The binder covers a patch of two helices and their neighboring loops, where exposed hydrophobic side chains lie among charged and polar ones. This surface belongs to a predicted glyoxalase/bleomycin resistance protein/dioxygenase from Acholeplasmataceae, possibly one domain of a larger protein.

Target sequence: MFKRIDTAFVYVSNMEASVNWYKEILGLKVALDYPGYVSFKLGETYLTLIQNKDQINQKFSTFNFFVDDAFATHQYLTEKFVEVTEIKSDGVDHFAFFDLDGNRLEICSFK

The starting design is a helical minibinder of 73 residues: GLSEEEKEIIRKYLRILLKYARKNKDSELILSIVKVILKAMEEDAEFEDIMEDLFKLIKEAAKKDPDFLLELQ

Predicted complex (target, then binder):
């Protein structure tokens, strides 16, 4: 019946700005592009931006990204002027970073 | 390109501008900020050019909100 989680949603204030940021900084590829709704393909899943100027401030992440190397990703994001938290290694390597609107996004990697 | 000290200065002003834009839900400022970020990522980025762009945005924010300049202190 249920197969997979298909997409994660993020609310953004300016679609043009956020699409540029997610494409150029996170290296994501646009898969669907509709007014106020843009999805990026991530393997078998999607990350979808929804434009909502009155979005509620997100204080916690409802999903995380898997990456091969959290330390390399942390350095990469820092070099791209992205705000990042300290890496924690408490079973997995993980940290948070923030997009243009302050949405908290989380990364994990396994050994 | 940019030195590590120059990058830290740019990060500081980007944080201030992003904090302001988020607080005021200023979506046009968000668009202007991302353009500066993408310019700063270029291999031939010049610190003086990036700072000129950042200071233009800071001046615009200060005109709209006089208390914004106190946050720079």
């Amino acid at each position: 019946m249920f197969k997979r989680i298909d997409t994660a949603f993020v609310y953004v204030s300016n679609m043009e700005a956020s699409v540029n940021w997610y494409k150029e900084i996170l290296g994501l590829k646009v898969a669907l592009d509709y007014p106020g709704y843009v999805s990026f393909k991530l393997g078998e899943t999607y990350l979808t931006l929804i434009q909502n100027k009155d979005q509620i401030n997100q204080k916690f992440s409802t999903f995380n990204f898997f990456v091969d190397d959290a330390f390399a990703t942390h350095q990469y994001l820092t070099e791209k002027f992205v705000e990042v938290t300290e890496i924690k290694s408490d079973g997995v390597d993980h940290f948070a970073f923030f997009d243009l609107d302050g949405n908290r996004l989380e990364i994990c990697s396994f050994k | 390109g940019l030195s590590e000290e120059e990058k830290e200065i740019i990060r500081k002003y980007l944080r201030i501008l992003l904090k302001y834009a988020r607080k005021n839900k200023d979506s046009e400022l968000i668009l202007s900020i991302v353009k500066v970020i993408l310019k700063a990522m270029e291999e031939d980025a010049e610190f003086e050019d990036i700072m000129e762009d950042l200071f233009k945005l800071i001046k615009e924010a200060a005109k709209k909100d006089p208390d914004f300049l106190l946050e720079l202190q």

Every structure and every shift in binding described here comes from computation, not measurement. Each variant is built on, and compared with, the best design so far, called the template. All mutations are in the binder.

The first variant changes Leu31 to Ile in the binder's second helix, where the leucine rests against the target's Glu16 and Ala17. With this mutation in place, the binder is predicted to underperform the template by a wide margin. It has no reliable modelled position on the target. Isoleucine is the same size as leucine but branches next to the backbone, which may crowd a close approach between the chains.

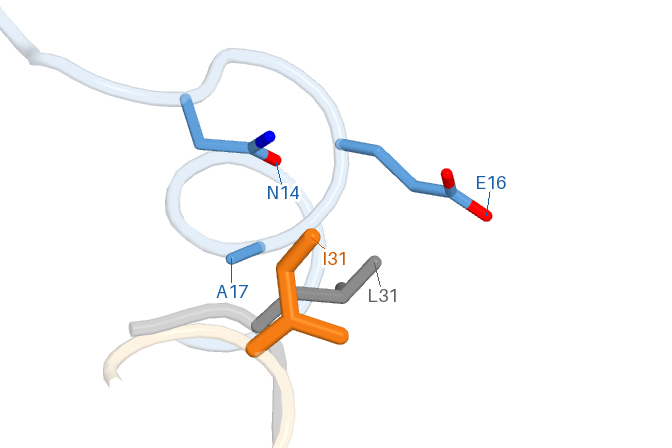
Leu31 to Ile beside the target's Asn14, Glu16 and Ala17, with the old side chain gray, the new one orange and target residues blue. The close-ups each come from a single predicted structure, whose polar contacts are dashed; the text follows the consensus of the predictions, so the two can differ.

Ser27, in the same helix, touches the target's Ser13 and makes a backbone hydrogen bond to Asn14. Looking at Ser27 to Ala, the predicted binding verdict is neutral. Alanine keeps both interactions, so the serine hydroxyl appears dispensable.

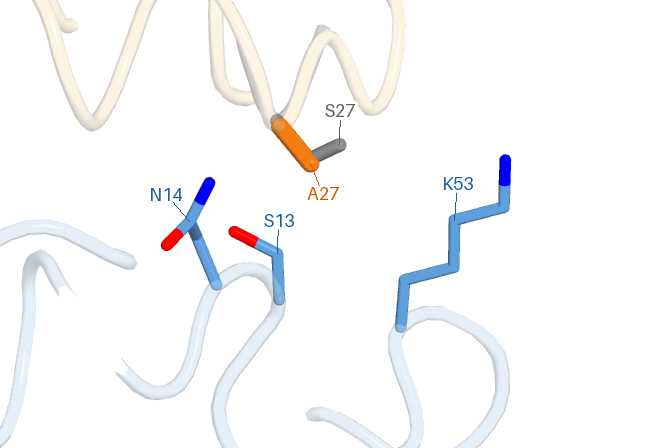
Ser27 to Ala with the target's Ser13, Asn14 and Lys53.

Next comes Glu28 to Asp, at a residue that only grazes the target's Asn14. This variant, modelled in complex with the target, is seemingly no different as a binder. Aspartate keeps the charge and the glancing contact, and the shorter reach probably matters little at the rim of the interface.

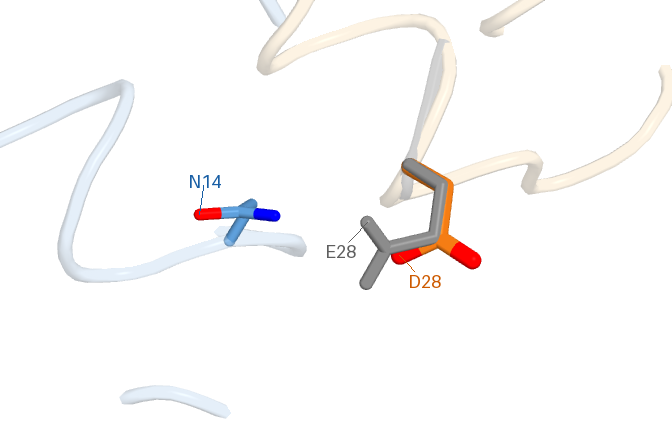
Glu28 to Asp near the target's Asn14.

Lys56 to Asn removes a charge from the binder's third helix, at a position with no persistent contact with the target. The predicted effect is that binding gets neither stronger nor weaker. Asparagine also stays clear of the target, which likely explains the indifference.

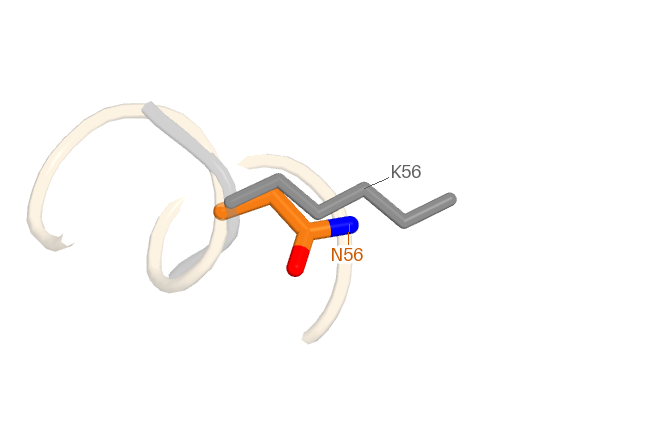
Lys56 to Asn, with no target residue close enough to draw.

In the binder's first helix, Leu14 to Ile alters a side chain lying against Phe81, an aromatic residue in a target loop. As far as predicted binding goes, the mutation is neutral. Isoleucine still meets the ring, suggesting that either hydrophobic shape serves here.

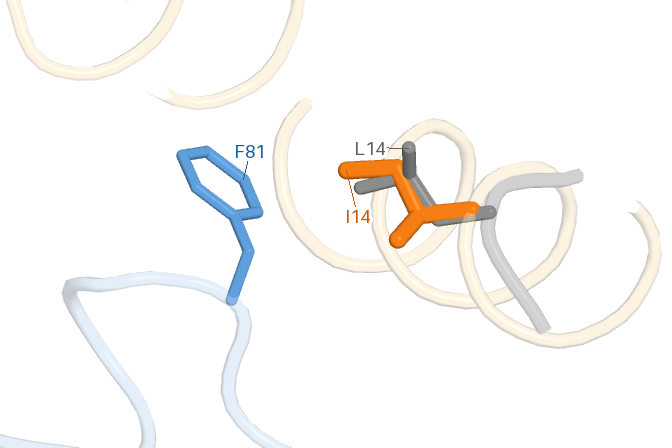
Leu14 to Ile against the target's Phe81.

Lys7 to Met replaces a first-helix residue that forms a salt bridge with the target's Glu79 and also leans on Phe81. With methionine in place, the binder outperforms the template in the prediction, and this variant becomes the new template. Met7 lies against both Glu79 and Phe81, and the binder's Glu4 no longer sits near the like charge of Glu79. An exposed salt bridge is often worth little because water competes for both charges. Better nonpolar cover for the ring, perhaps with less repulsion, plausibly outweighs its loss.

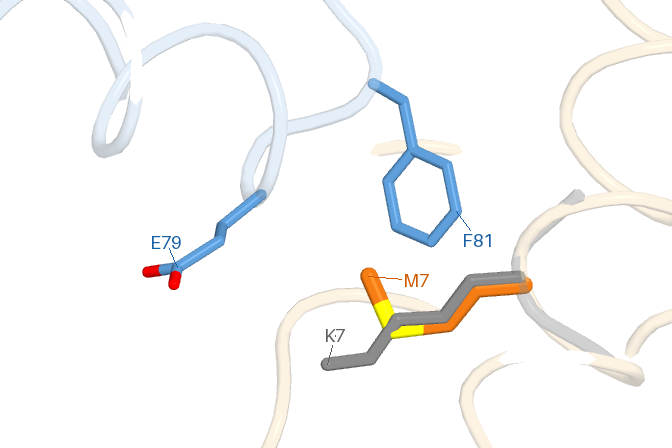
Lys7 to Met beside the target's Glu79 and Phe81.

Val34, in the second helix, nestles against the target's Ala17, Trp21 and Leu100. Looking at Val34 to Ile, the predicted verdict is strongly unfavorable. No dependable arrangement of the complex emerges. Isoleucine adds only one carbon, so the space between these residues may already be full.

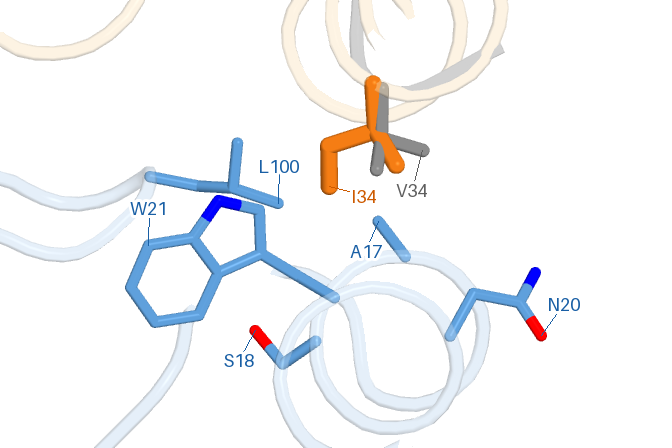
Val34 to Ile, overlaid on the earlier design's pose, with the target's Ala17, Ser18, Asn20, Trp21 and Leu100.

Val34 to Ser puts a smaller, polar residue against the same three target side chains. The modelled variant is seemingly a stronger binder, and it takes over as the template, keeping Met7. Ser34 touches Ala17 and Leu100 but not Trp21, while the binder's Leu31 now reaches the target's Asn14. Together with the isoleucine result, this suggests that size matters more here than hydrophobicity, with a small residue letting the helix settle more comfortably.

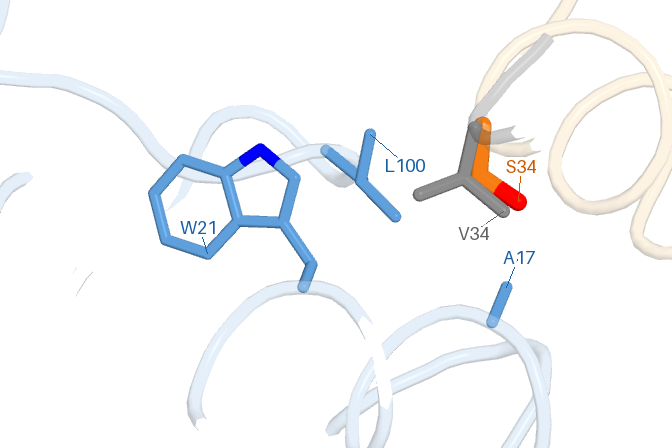
Val34 to Ser with the target's Ala17, Trp21 and Leu100.

One variant combines Arg11 to Met, Arg22 to Tyr, Ile37 to Phe and Ala40 to Pro. Arg11 hydrogen-bonds to the backbone of the target's Thr78 and lies against that residue and Phe81. Arg22 hydrogen-bonds to the backbone of Asp99 and Leu100 and rests on Asp101 and Gly102. Ile37 brushes Ile25, Lys80 and Leu100, and Ala40 touches Phe81. The likely effect, by prediction, is that binding gets much weaker. The binder cannot be placed with confidence. Lost arginine hydrogen bonds, added bulk and a proline within a helix are all plausible causes, and this variant cannot separate them.

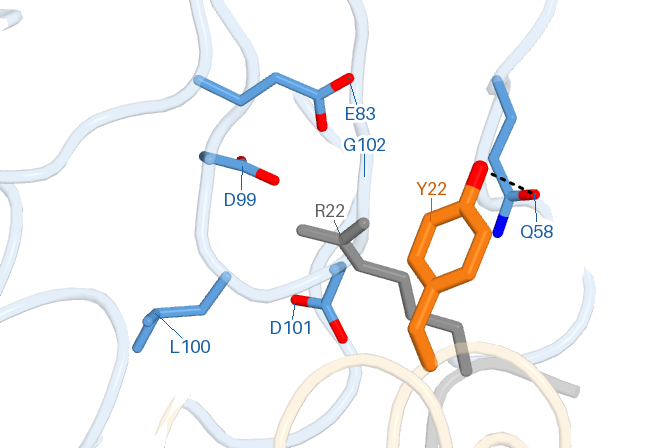
Arg22 to Tyr with the target's Gln58, Glu83 and the stretch from Asp99 to Gly102.

Ile58 to Val trims a third-helix residue that makes no lasting contact with the target. For predicted binding, the mutation is neutral. Valine is likewise out of contact, and the binder apparently tolerates losing one carbon here.

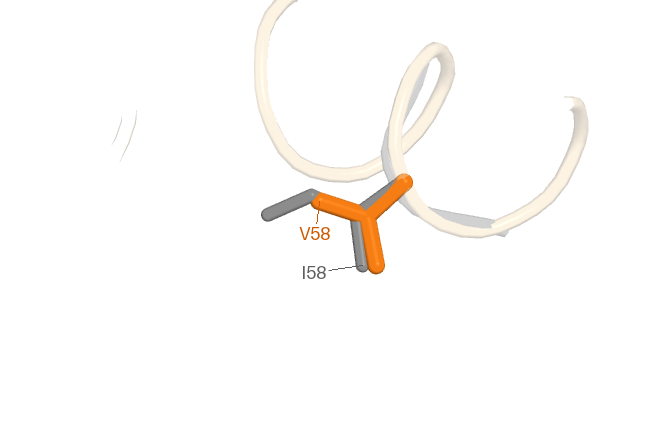
Ile58 to Val, with no target residue near enough to show.

Glu28 to Asp returns, now alongside Met7 and Ser34, with the glutamate still just skimming the target's Asn14. With aspartate in place, the binder is expected to match the template. This time even the faint contact disappears, which suggests that it contributes little.

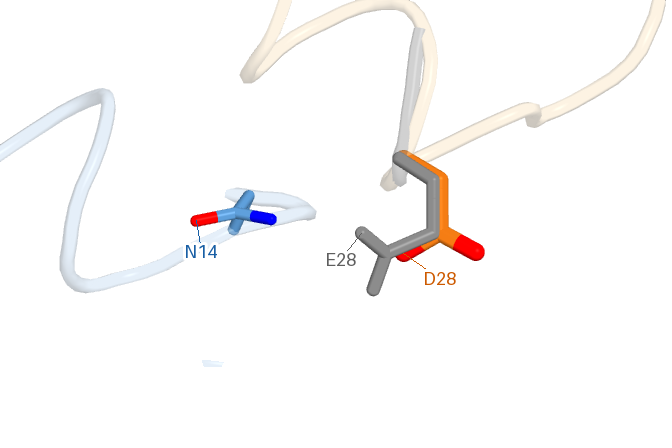
Glu28 to Asp and the target's Asn14.

Another variant joins Leu14 to Ile, Ser27 to Ala, Leu31 to Gly and Lys56 to Asn. In the template, Leu14 meets the target's Phe81, Ser27 engages Ser13 and Asn14, Leu31 covers Asn14, Glu16 and Ala17, and Lys56 stands apart. The computed binding verdict on the set is neutral. Ile14 and Ala27 preserve their predecessors' contacts, and Asn56 makes none. Gly31 only skims Asn14 and Ala17, and the binder's Ser34 loses touch with Ala17. Those contacts look expendable, although effects could cancel within a combination.

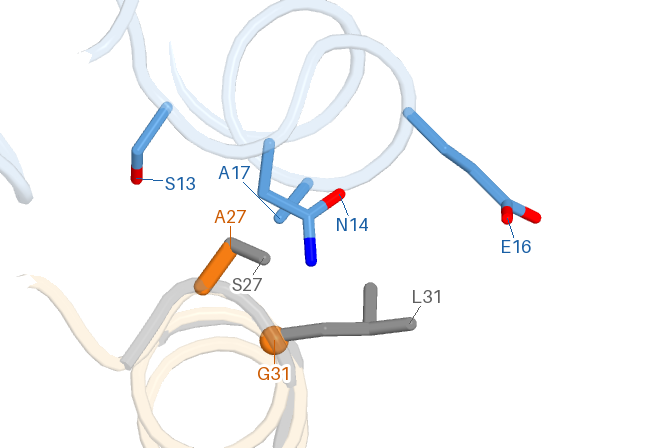
Ser27 to Ala and Leu31 to Gly with the target's Ser13, Asn14, Glu16 and Ala17.

Leu31 to Gly on its own removes the side chain that covers the target's Asn14, Glu16 and Ala17. Modelled in complex, this variant seems to bind about as well as the template. Glycine again makes only faint contact with Asn14 and Ala17, while the binder's Ser34 leaves Ala17 and its Leu18 leaves Leu100. Since removing the side chain is tolerated and isoleucine was not, position 31 seems more sensitive to an awkward shape than to lost contact.

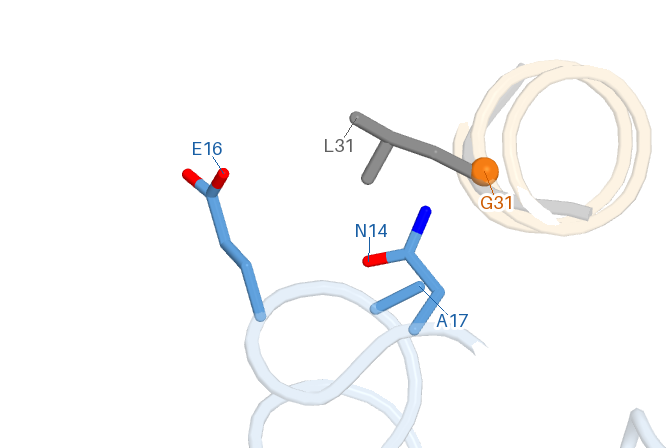
Leu31 to Gly beside the target's Asn14, Glu16 and Ala17.

Leu18 to Asp introduces a negative charge into the first helix, where the leucine lies against the target's Leu100. The predicted effect is that binding gets far weaker. Asp18 has no stable contact with the target, and the binder's Leu31 loses Asn14, although its Arg15 gains a hydrogen bond to the Phe81 backbone and a contact with Glu83. The previous variant gave up the Leu18 contact without harm, so that loss is an unlikely explanation. More probably, a carboxylate sits poorly near hydrophobic Leu100 and its acidic neighbors, or disturbs the binder's own packing.

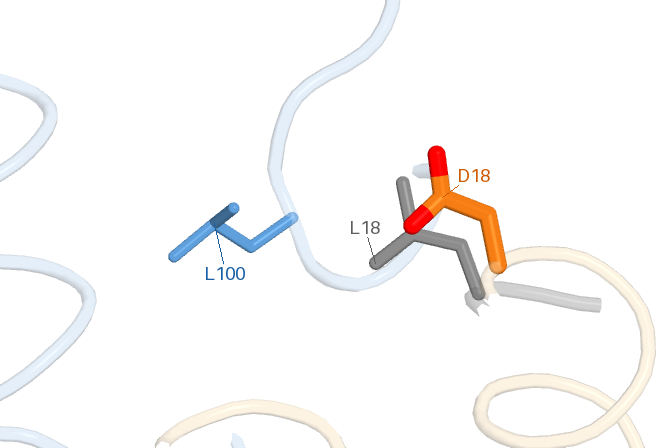
Leu18 to Asp near the target's Leu100.

Lys25, in the loop between the binder's first two helices, forms a salt bridge with the target's Asp54. As far as modelled binding goes, Lys25 to Gly is neutral. The bridge is gone and glycine merely brushes Lys53, so this peripheral charge pair probably adds little.

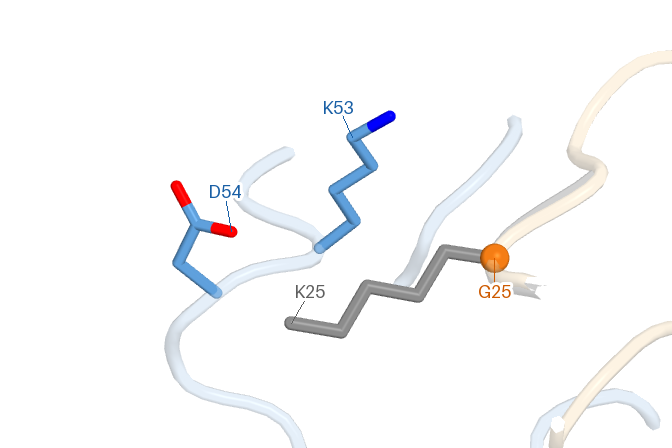
Lys25 to Gly with the target's Lys53 and Asp54.

Ile10 to Val shortens another first-helix side chain that touches the target's Phe81. With valine in place, the binder is predicted to keep level with the template. Val10 still reaches the ring, which apparently is enough.

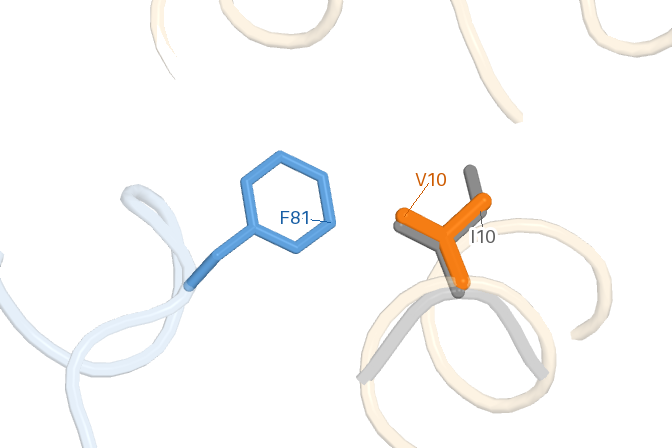
Ile10 to Val against the target's Phe81.

Ile10 to Lys, Arg22 to His, Leu31 to Ala and Ile37 to Thr arrive together. On the target, Ile10 contacts Phe81, Arg22 holds the stretch from Asp99 to Gly102, Leu31 covers Asn14, Glu16 and Ala17, and Ile37 lightly meets Ile25, Lys80 and Leu100. The predicted verdict is strongly unfavorable. The model gives no trustworthy binding position. A charge beside Phe81, a histidine too short to replace arginine's hydrogen bonds, or a more polar residue at 37 could each contribute. Ala31 is a less obvious suspect, given that glycine is tolerated, but no mutation is isolated.

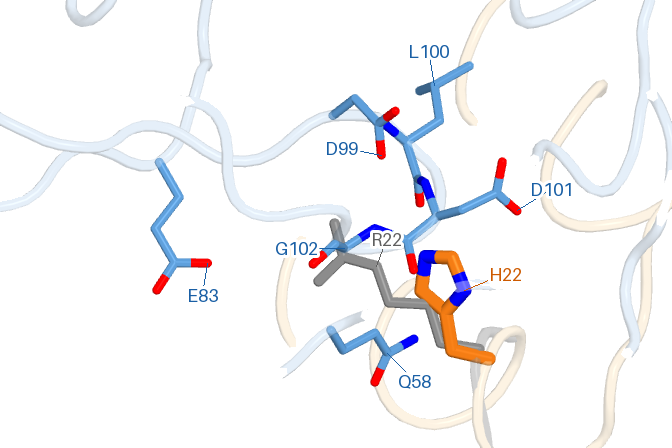
Arg22 to His, overlaid on the earlier design's pose, with the target's Gln58, Glu83 and Asp99 through Gly102.

A further variant pairs Ser27 to Ala and Leu31 to Gly with Met41 to Ala and Lys59 to Ala. Ser27 and Leu31 face the target around Ser13 to Ala17. Met41, in the second helix, lies across Ile25, Lys80 and Phe81, and Lys59, in the third, has no regular contact. In the modelled complex this variant is seemingly a stronger binder, and all four mutations pass into the template.

Ala41 touches Lys80 and makes a backbone hydrogen bond to it. The binder's Leu38 gains Ile25 and its Leu2 gains Phe81, while Leu18 and Ser34 lose Leu100 and Ala17, respectively. Ala27 retains the serine's interactions, and Gly31 is only lightly in contact. Removing methionine's bulk may let the helix approach Lys80 more closely. The mutations at 27 and 31 were neutral earlier, but neither Ala41 nor Ala59 is tested alone, so the gain belongs to the set.

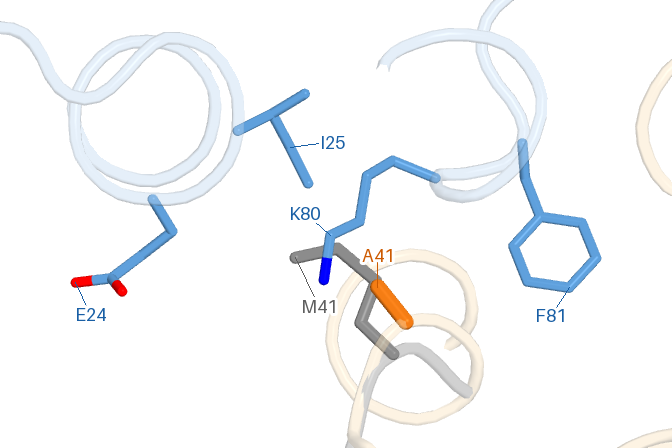
Met41 to Ala with the target's Glu24, Ile25, Lys80 and Phe81.

Ala40 to Pro changes the neighboring second-helix residue, which rests on the target's Phe81. The expected effect is that binding gets weaker. Pro40 does not hold contact with the target, the binder's Ala41 loses both interactions with Lys80, and its Arg11 no longer lies against Thr78. Proline lacks the amide hydrogen that a helix needs and probably distorts this segment, which may also have contributed to the earlier combination containing it.

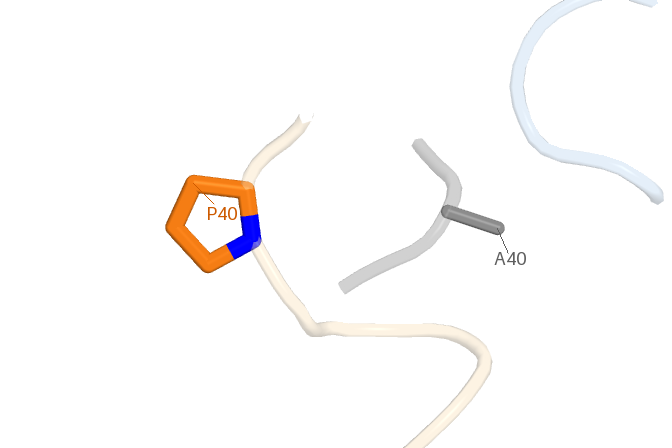
Ala40 to Pro, with the old binder overlaid on the new pose and no target residue close enough to draw.

The best design overall carries Lys7 to Met, Ser27 to Ala, Leu31 to Gly, Val34 to Ser, Met41 to Ala and Lys59 to Ala. It is predicted to bind far better than the starting design, and its interface is modelled with confidence.

Final sequence: GLSEEEMEIIRKYLRILLKYARKNKDAELIGSISKVILKAAEEDAEFEDIMEDLFKLIAEAAKKDPDFLLELQ

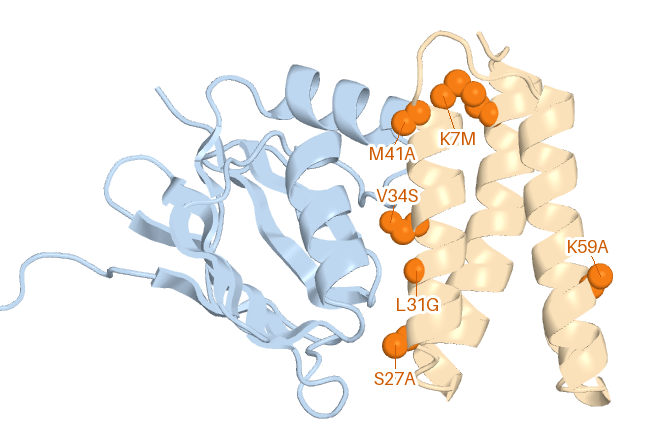
The whole final complex, with the target pale blue, the binder pale orange and side chains that differ from the start as orange spheres.

The predictions favor a binder that surrounds the target's Phe81 with nonpolar groups, here from Leu2, Met7, Ile10, Leu14, Ala40 and the stem of Arg11. Methionine is preferred to lysine at 7, and modest hydrophobic swaps pass at 10 and 14. The target's Leu100 is met by Ile30 and Ser34, and its Glu24 and Ile25 by Leu38. Arg11 and Arg22 hydrogen-bond to the target's backbone and look worth keeping, although they were only replaced in combinations.

Along the second helix, the predictions favor small side chains: serine at 34 and, with less direct evidence, alanine at 41, whose backbone bonds to the target's Lys80. Position 27 makes its hydrogen bond through the backbone and takes serine or alanine, and 31 takes leucine or glycine. The salt bridge from Lys25 appears optional, and the mild changes at 28, 56 and 58 make little modelled difference. The choices to avoid, by prediction, are isoleucine at 31 or 34, aspartate in place of Leu18, and proline at 40.